Student: An arginine in a target loop sits between two glutamates of this nanobody. What surrounds it?

Tutor: Helices and loops of a bacterial MIP18 family-like domain-containing protein. The structures and the effects on binding are all computed predictions, not measurements.

Student: The target is: MELKEKVAQALTQVIDPETSLDVMRMRLVTDLNVTDDGVVSLTFIPSSPVCPLGFQLAISIQEAIKRVEGVKDIKIDVKNFVYAEQVKMALEQNK

The starting nanobody, numbered sequentially along its chain, is: QVQLAETGGGLVQPGGARTLSCAASESISNFLFMGWYRQAPGKPRELVAEIIISGTAYYGDSLKGRFTISRDNAANTVNLQMNNLAPEDTALYYCNAERWKTGRDRDYWGQGTQVTVSS

Predicted starting complex, target first:
Amino acid sequence: MELKEKVAQALTQVIDPETSLDVMRMRLVTDLNVTDDGVVSLTFIPSSPVCPLGFQLAISIQEAIKRVEGVKDIKIDVKNFVYAEQVKMALEQNK
Amino acid sequence: QVQLAETGGGLVQPGGARTLSCAASESISNFLFMGWYRQAPGKPRELVAEIIISGTAYYGDSLKGRFTISRDNAANTVNLQMNNLAPEDTALYYCNAERWKTGRDRDYWGQGTQVTVSS
């Protein structure tokens, strides 16, 4: 299984507790790219601009990707969220 | 430009089985999601099944475990196994592929293959 397939599989384990659906099925993860040397990039778009789970889900996405063998770096952008900058700061601290 | 070609449709007896196949003009690994939708006359199009690149599958609510979606990387196809078919399964079945990106070039659709369950 290629690294990008392993990353996609890991993200299916991140469940939104309000819907009981994973973040991939809900299309909360877009622009997912995985380089040959292990750099993962994606855009997180919460289900609403004021989603109360925005921080929690972003951290959970990062943690799921961290556990994939071969991942060297993780770059998560956040769009359409009122606290996007605060989430990006939290993701940087949690690296 | 991506081409999706559905095969396997046709007339089937109630209780019968059928496999639909969707072949893509480029590697199926270029799509984050591939799946099957269906539309019966006078009804909105509905999700039947979809599968992500890792092989995790998702199913529409009304299928009652009768359908199975799978990827065949060697054949470069996404297949839908349909079992215990009933007249309400009669529809035009479409293959769909969704890229890793947002935007206009995200979604591609086949022309559809008709499945008709006779009485």
């Amino acid at each position: 299984m290629e690294l990008k397939e392993k990353v996609a599989q890991a993200l299916t384990q991140v469940i939104d507790p309000e819907t009981s659906l994973d973040v991939m099925r809900m299309r909360l993860v877009t622009d997912l790219n995985v380089t040959d040397d292990g750099v993962v990039s994606l855009t997180f778009i919460p289900s609403s601009p004021v989603c109360p789970l925005g921080f929690q889900l972003a951290i959970s996405i990062q943690e799921a990707i961290k556990r994939v063998e071969g991942v060297k770096d993780i770059k998560i952008d956040v769009k359409n969220f009122v606290y996007a900058e605060q989430v990006k700061m939290a993701l940087e601290q949690n690296k | 430009q991506v081409q999706l070609a559905e095969t396997g449709g046709g007339l089937v007896q109630p209780g019968g089985a059928r496999t639909l196949s969707c072949a893509a003009s480029e590697s199926i690994s270029n799509f984050l999601f591939m799946g099957w939708y269906r539309q019966a006359p006078g009804k909105p199009r509905e999700l039947v099944a979809e599968i992500i690149i890792s092989g995790t599958a998702y199913y529409g609510d009304s299928l009652k475990g009768r359908f199975t979606i799978s990827r065949d990387n060697a054949a470069n196809t996404v297949n839908l196994q349909m079992n215990n078919l009933a007249p309400e399964d009669t529809a035009l079945y479409y293959c769909n592929a969704e890229r890793w990106k947002t935007g206009r070039d995200r979604d591609y659709w086949g022309q559809g293959t008709q499945v008709t369950v006779s009485s």

Tutor: That arginine is the target's R27, which forms salt bridges with binder E50 and E98. Each trial is compared with the template, the best design so far.

Student: What does I53F + Y58T do in CDR2?

Tutor: It is expected to hurt badly, and no reliable complex emerges. In the template, I53 rests against target K4 and E5, while Y58 lies against target D22 and R25 and hydrogen-bonds to D22. Either mutation could be responsible.

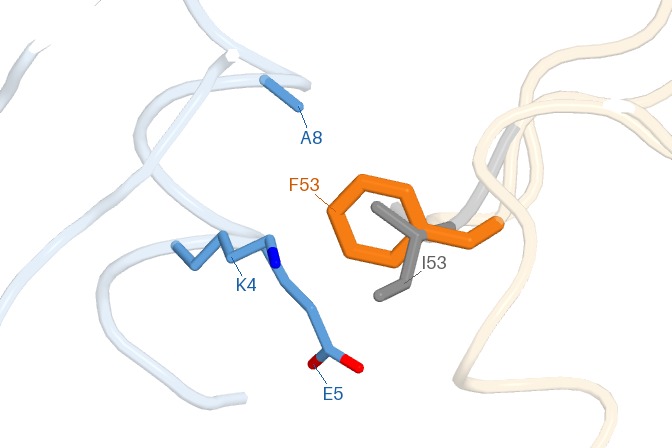
I53F near target K4, E5 and A8, with the old side chain gray, the new one orange and target residues blue. Throughout, dashed lines are the polar contacts of just the one model drawn; the discussion ignores those that don't recur across predictions.

Student: And Y58R alone?

Tutor: It is computed to be very unfavorable, again leaving the pose uncertain. Arginine might pair with target D22, but it gives up the aromatic ring and brings positive charge near target R25.

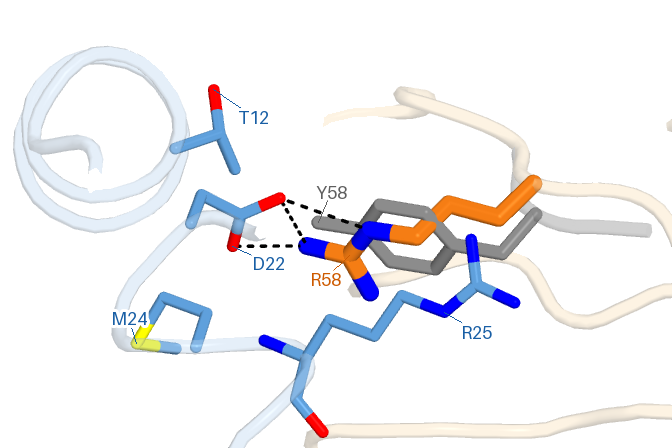
Y58R with target T12, D22, M24 and R25.

Student: What about I53V?

Tutor: This is superior by the score and becomes the template. Valine keeps target E5 and releases K4. Binder F33 and I52 now reach target M24, and T102 adds a hydrogen bond to target D31, though S54 leaves target A8 and T56 leaves T12. The shorter side chain may let the nanobody settle differently.

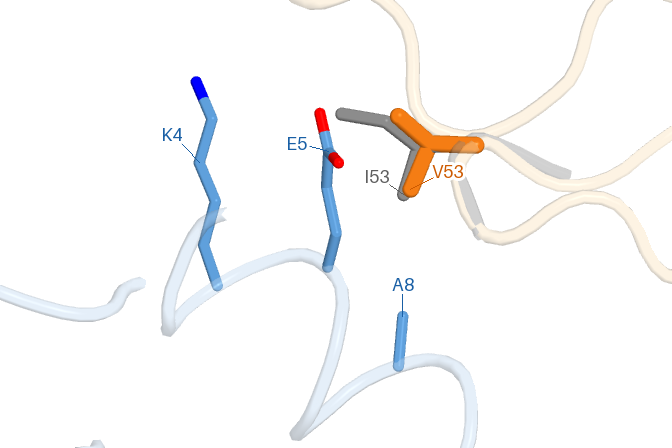
I53V beside target K4, E5 and A8.

Student: How does I52V + V53L compare?

Tutor: The pair is expected to hurt. V52 still touches target T12 but loses M24, while L53 restores the K4 contact. That partly undoes the previous rearrangement, though the two effects cannot be separated.

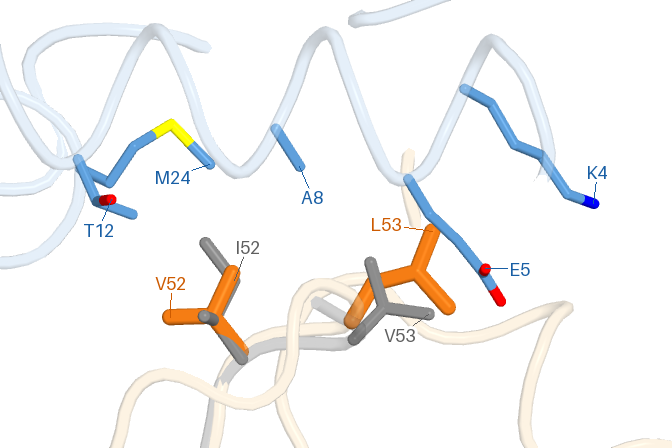
I52V + V53L among target K4, E5, A8, T12 and M24.

Student: What happens with T102R, in CDR3?

Tutor: It is computed to be about neutral, so the template stays. Arginine loses threonine's packing against target T30 and D31 and one hydrogen bond, but the backbone bond to D31 survives. The backbone may matter more than the side chain here.

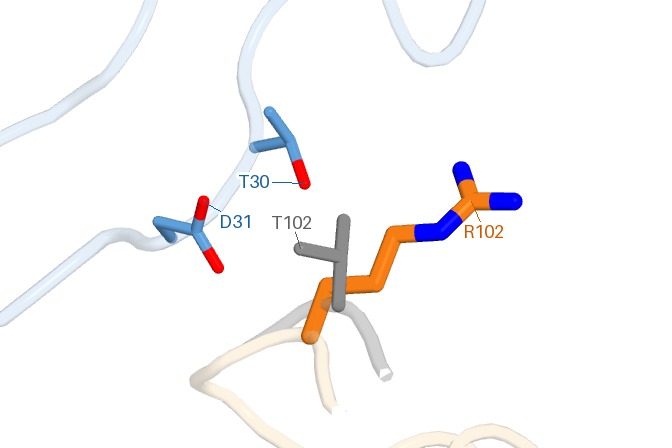
T102R next to target T30 and D31.

Student: And F33K, in CDR1?

Tutor: By the score it is far inferior, with no dependable pose. F33 lies against target M24 and R27. Lysine removes that broad nonpolar face and could be repelled by the arginine.

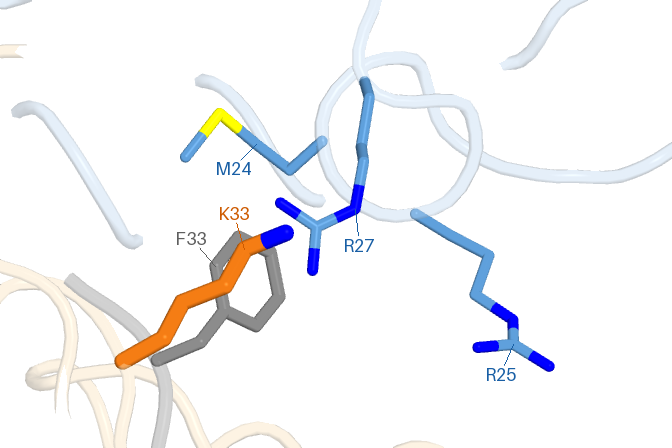
F33K with target M24, R25 and R27.

Student: What about the opposite charge, F33D?

Tutor: That too is expected to hurt greatly, and the placement stays uncertain. Since both charges fare poorly, losing the ring against target M24 and R27 is the likelier explanation.

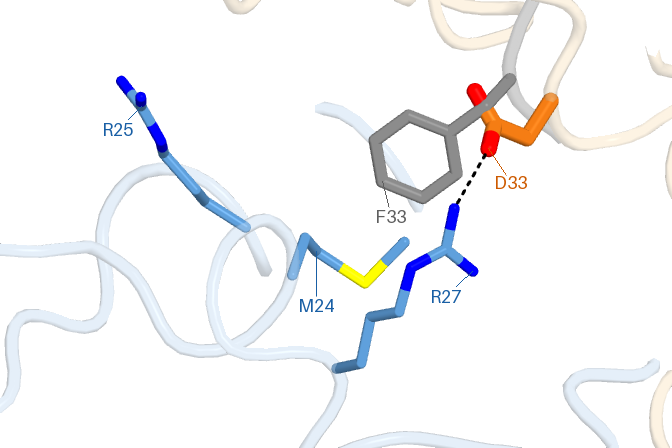
F33D with target M24, R25 and R27.

Student: How does I52L + R106Y + D107E fare?

Tutor: The combination is computed to be favorable, and all three carry forward. L52 meets target A8 in place of T12 and M24, and binder T56 regains T12. In CDR3, Y106 removes a positive charge close to target R27, though neither it nor E107 makes a lasting contact. Better packing and less repulsion are both plausible, but neither is isolated.

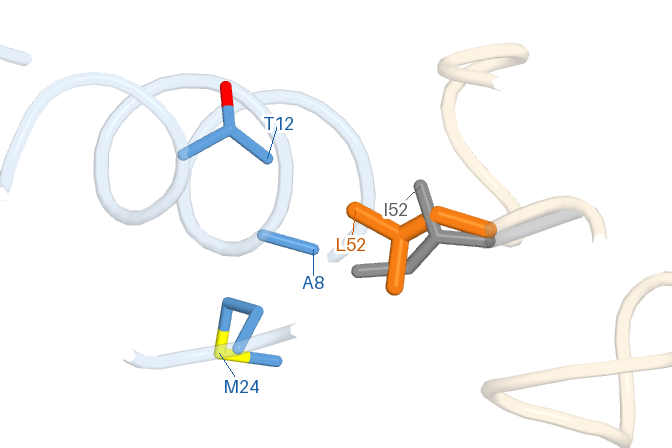
I52L near target A8, T12 and M24.

Student: What about S54D + T56V in CDR2?

Tutor: A large loss is expected: these hurt. D54 stays against target Q9 and adds a hydrogen bond to its backbone, and V56 still touches T12. Yet binder W100 loses its backbone bond to target L32, so a local gain may cost alignment elsewhere.

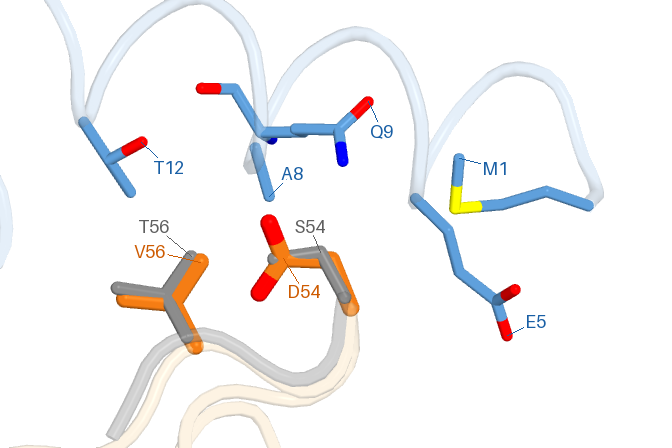
S54D + T56V with target M1, E5, A8, Q9 and T12.

Student: And S54L?

Tutor: It is far inferior by the score. Serine touches only target Q9, whereas leucine also reaches M1 and E5, and binder W100 gains contacts with E5 and D31. But binder F33, L52 and T56 lose target M24, A8 and T12, respectively. The bulk seems to displace established packing.

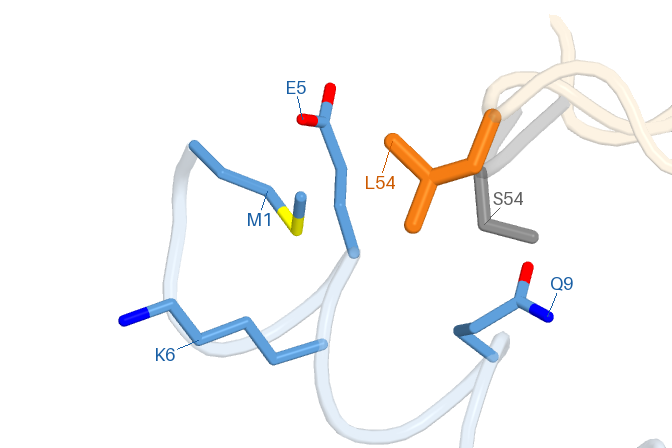
S54L beside target M1, E5, K6 and Q9.

Student: What does L32P + S54I + W100F do?

Tutor: It is computed to be strongly unfavorable, yielding no trustworthy complex. Binder L32 normally touches target M24, S54 touches Q9, and W100 lies against target K4 and L32. Proline could distort CDR1, or isoleucine could crowd the helix, but no single cause is established.

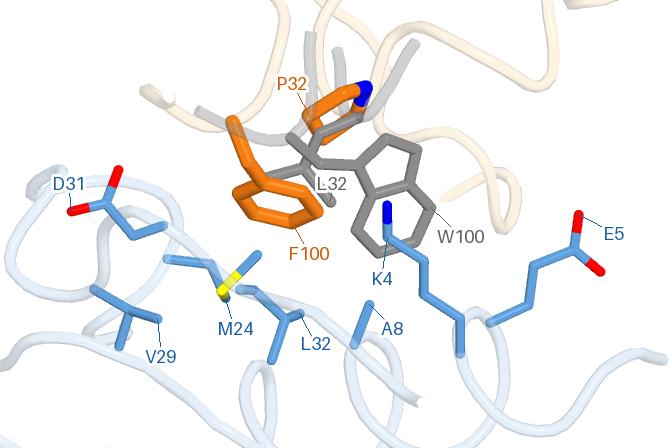
W100F and binder L32P with target K4, E5, A8, M24, V29, D31 and L32.

Student: And W100F + D105E, both in CDR3?

Tutor: This pair is expected to help and joins the template. The smaller ring keeps target K4 and L32, and its backbone now bonds to D31 as well as L32. Residue 105 has no stable contact before or after. The contacts point toward F100, without proving that it deserves the credit.

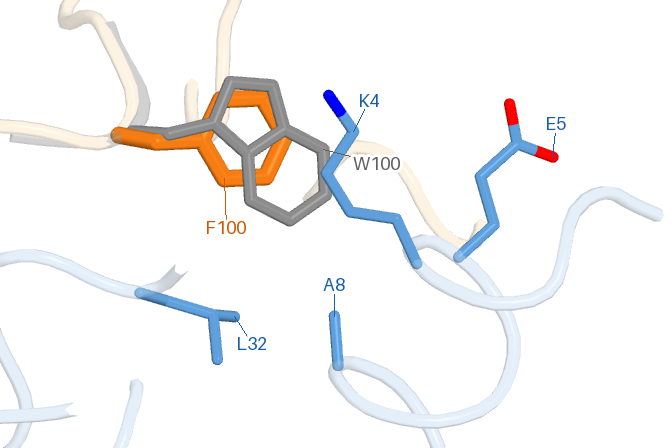
W100F near target K4, E5, A8 and L32.

Student: What about F33Y + S54D + Y58F?

Tutor: The score makes it far inferior, and the pose is unreliable. It adds a hydroxyl near target R27, puts a charge by Q9, and removes the hydroxyl that can bond to D22. Any of these might contribute.

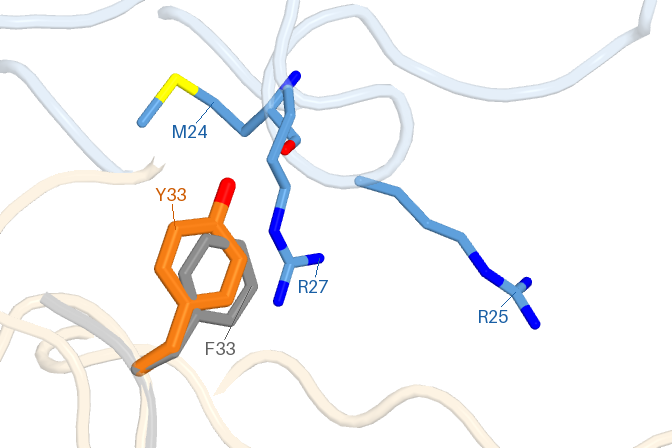
F33Y laid onto the earlier design's pose, with target M24, R25 and R27.

Student: How does Y58P do?

Tutor: It is expected to hurt severely. Proline makes no lasting target contact, losing both the D22 hydrogen bond and the packing on D22 and R25. Neighboring binder Y59 now rests on R25, which apparently cannot compensate.

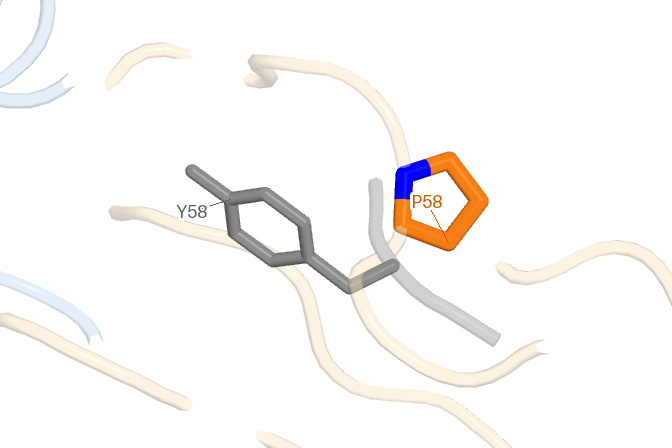
Y58P, with the old binder laid onto the new pose and no target residue close enough to draw.

Student: And S54T?

Tutor: It is computed to be highly unfavorable. Threonine touches target E5 as well as Q9, but binder T56 loses T12, and F100 loses both backbone bonds as binder K101 takes over the one to target L32. One extra methyl group seems enough to shift the interface.

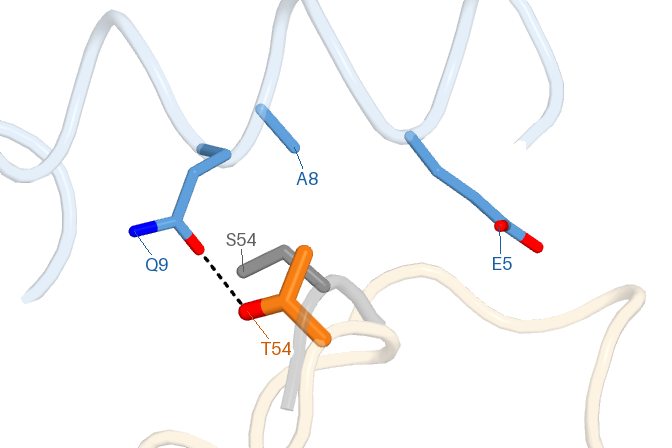
S54T beside target E5, A8 and Q9.

Student: What about F100Y?

Tutor: It is roughly level by the score, so F100 stays. Tyrosine keeps the packing on target K4 and L32 and both backbone bonds. Its hydroxyl appears to add nothing.

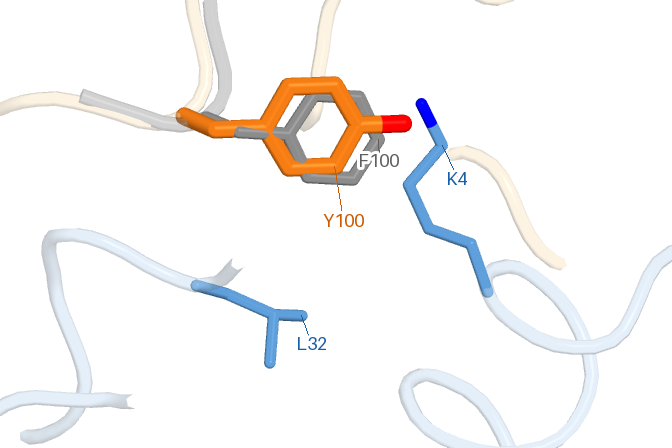
F100Y with target K4 and L32.

Student: And S54F?

Tutor: This mutation is expected to hurt a great deal. The ring spreads from target Q9 onto A8 and T12, and binder T102 picks up T30, but L52 loses A8 and T56 loses T12. Phenylalanine appears to take over its neighbors' places.

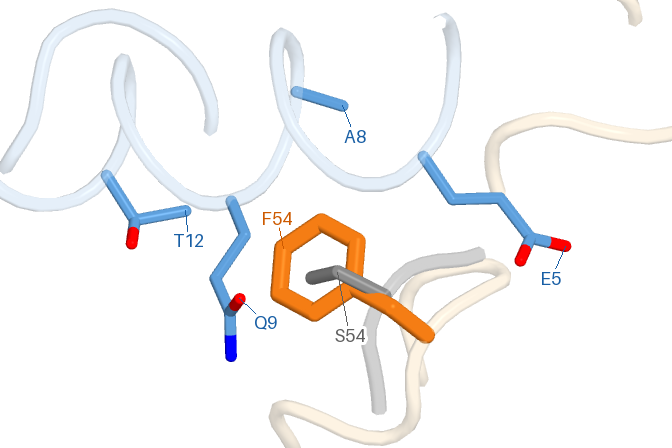
S54F against target E5, A8, Q9 and T12.

Student: Which design comes out best overall?

Tutor: The one carrying I52L + I53V + W100F + D105E + R106Y + D107E. It is far superior to the start by the score, and its interface is predicted with confidence.

Its sequence is: QVQLAETGGGLVQPGGARTLSCAASESISNFLFMGWYRQAPGKPRELVAEILVSGTAYYGDSLKGRFTISRDNAANTVNLQMNNLAPEDTALYYCNAERFKTGREYEYWGQGTQVTVSS

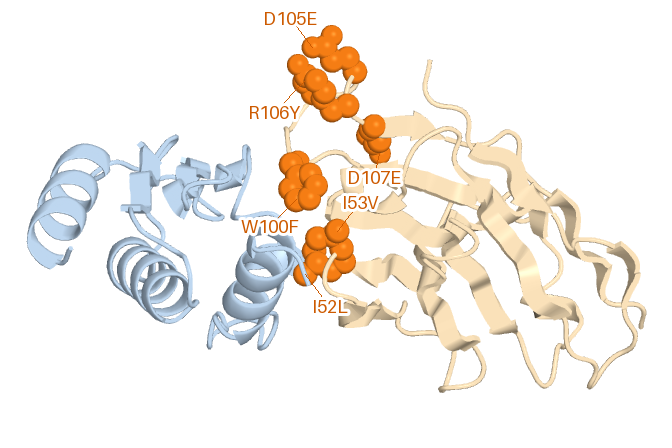
The whole final complex, with the target pale blue, the binder pale orange and side chains that differ from the start as orange spheres.

Student: So what does this target want from a binder?

Tutor: The predictions favor surrounding target R27 with binder E50, E98 and the ring of F33. The glutamates are never varied, so their value is inferred from contacts. Position 58 favors tyrosine, which covers target D22 and R25 and bonds to D22, while Y59 makes a backbone bond with R25.

Along the target's first helix, the predictions favor modest side chains: leucine at binder 52 against A8 and nearby M24, valine at 53 against E5, serine at 54 against Q9, and threonine at 56 against T12. In CDR3, phenylalanine or tyrosine suits position 100, lying on target K4 and L32 with backbone bonds to D31 and L32, while 102 accepts threonine or arginine.

They argue against charge at 33, replacing Y58 and, tentatively, positive charge at 106. They also disfavor enlarging S54: every larger residue tried there comes with a much poorer prediction, even when it adds contacts of its own.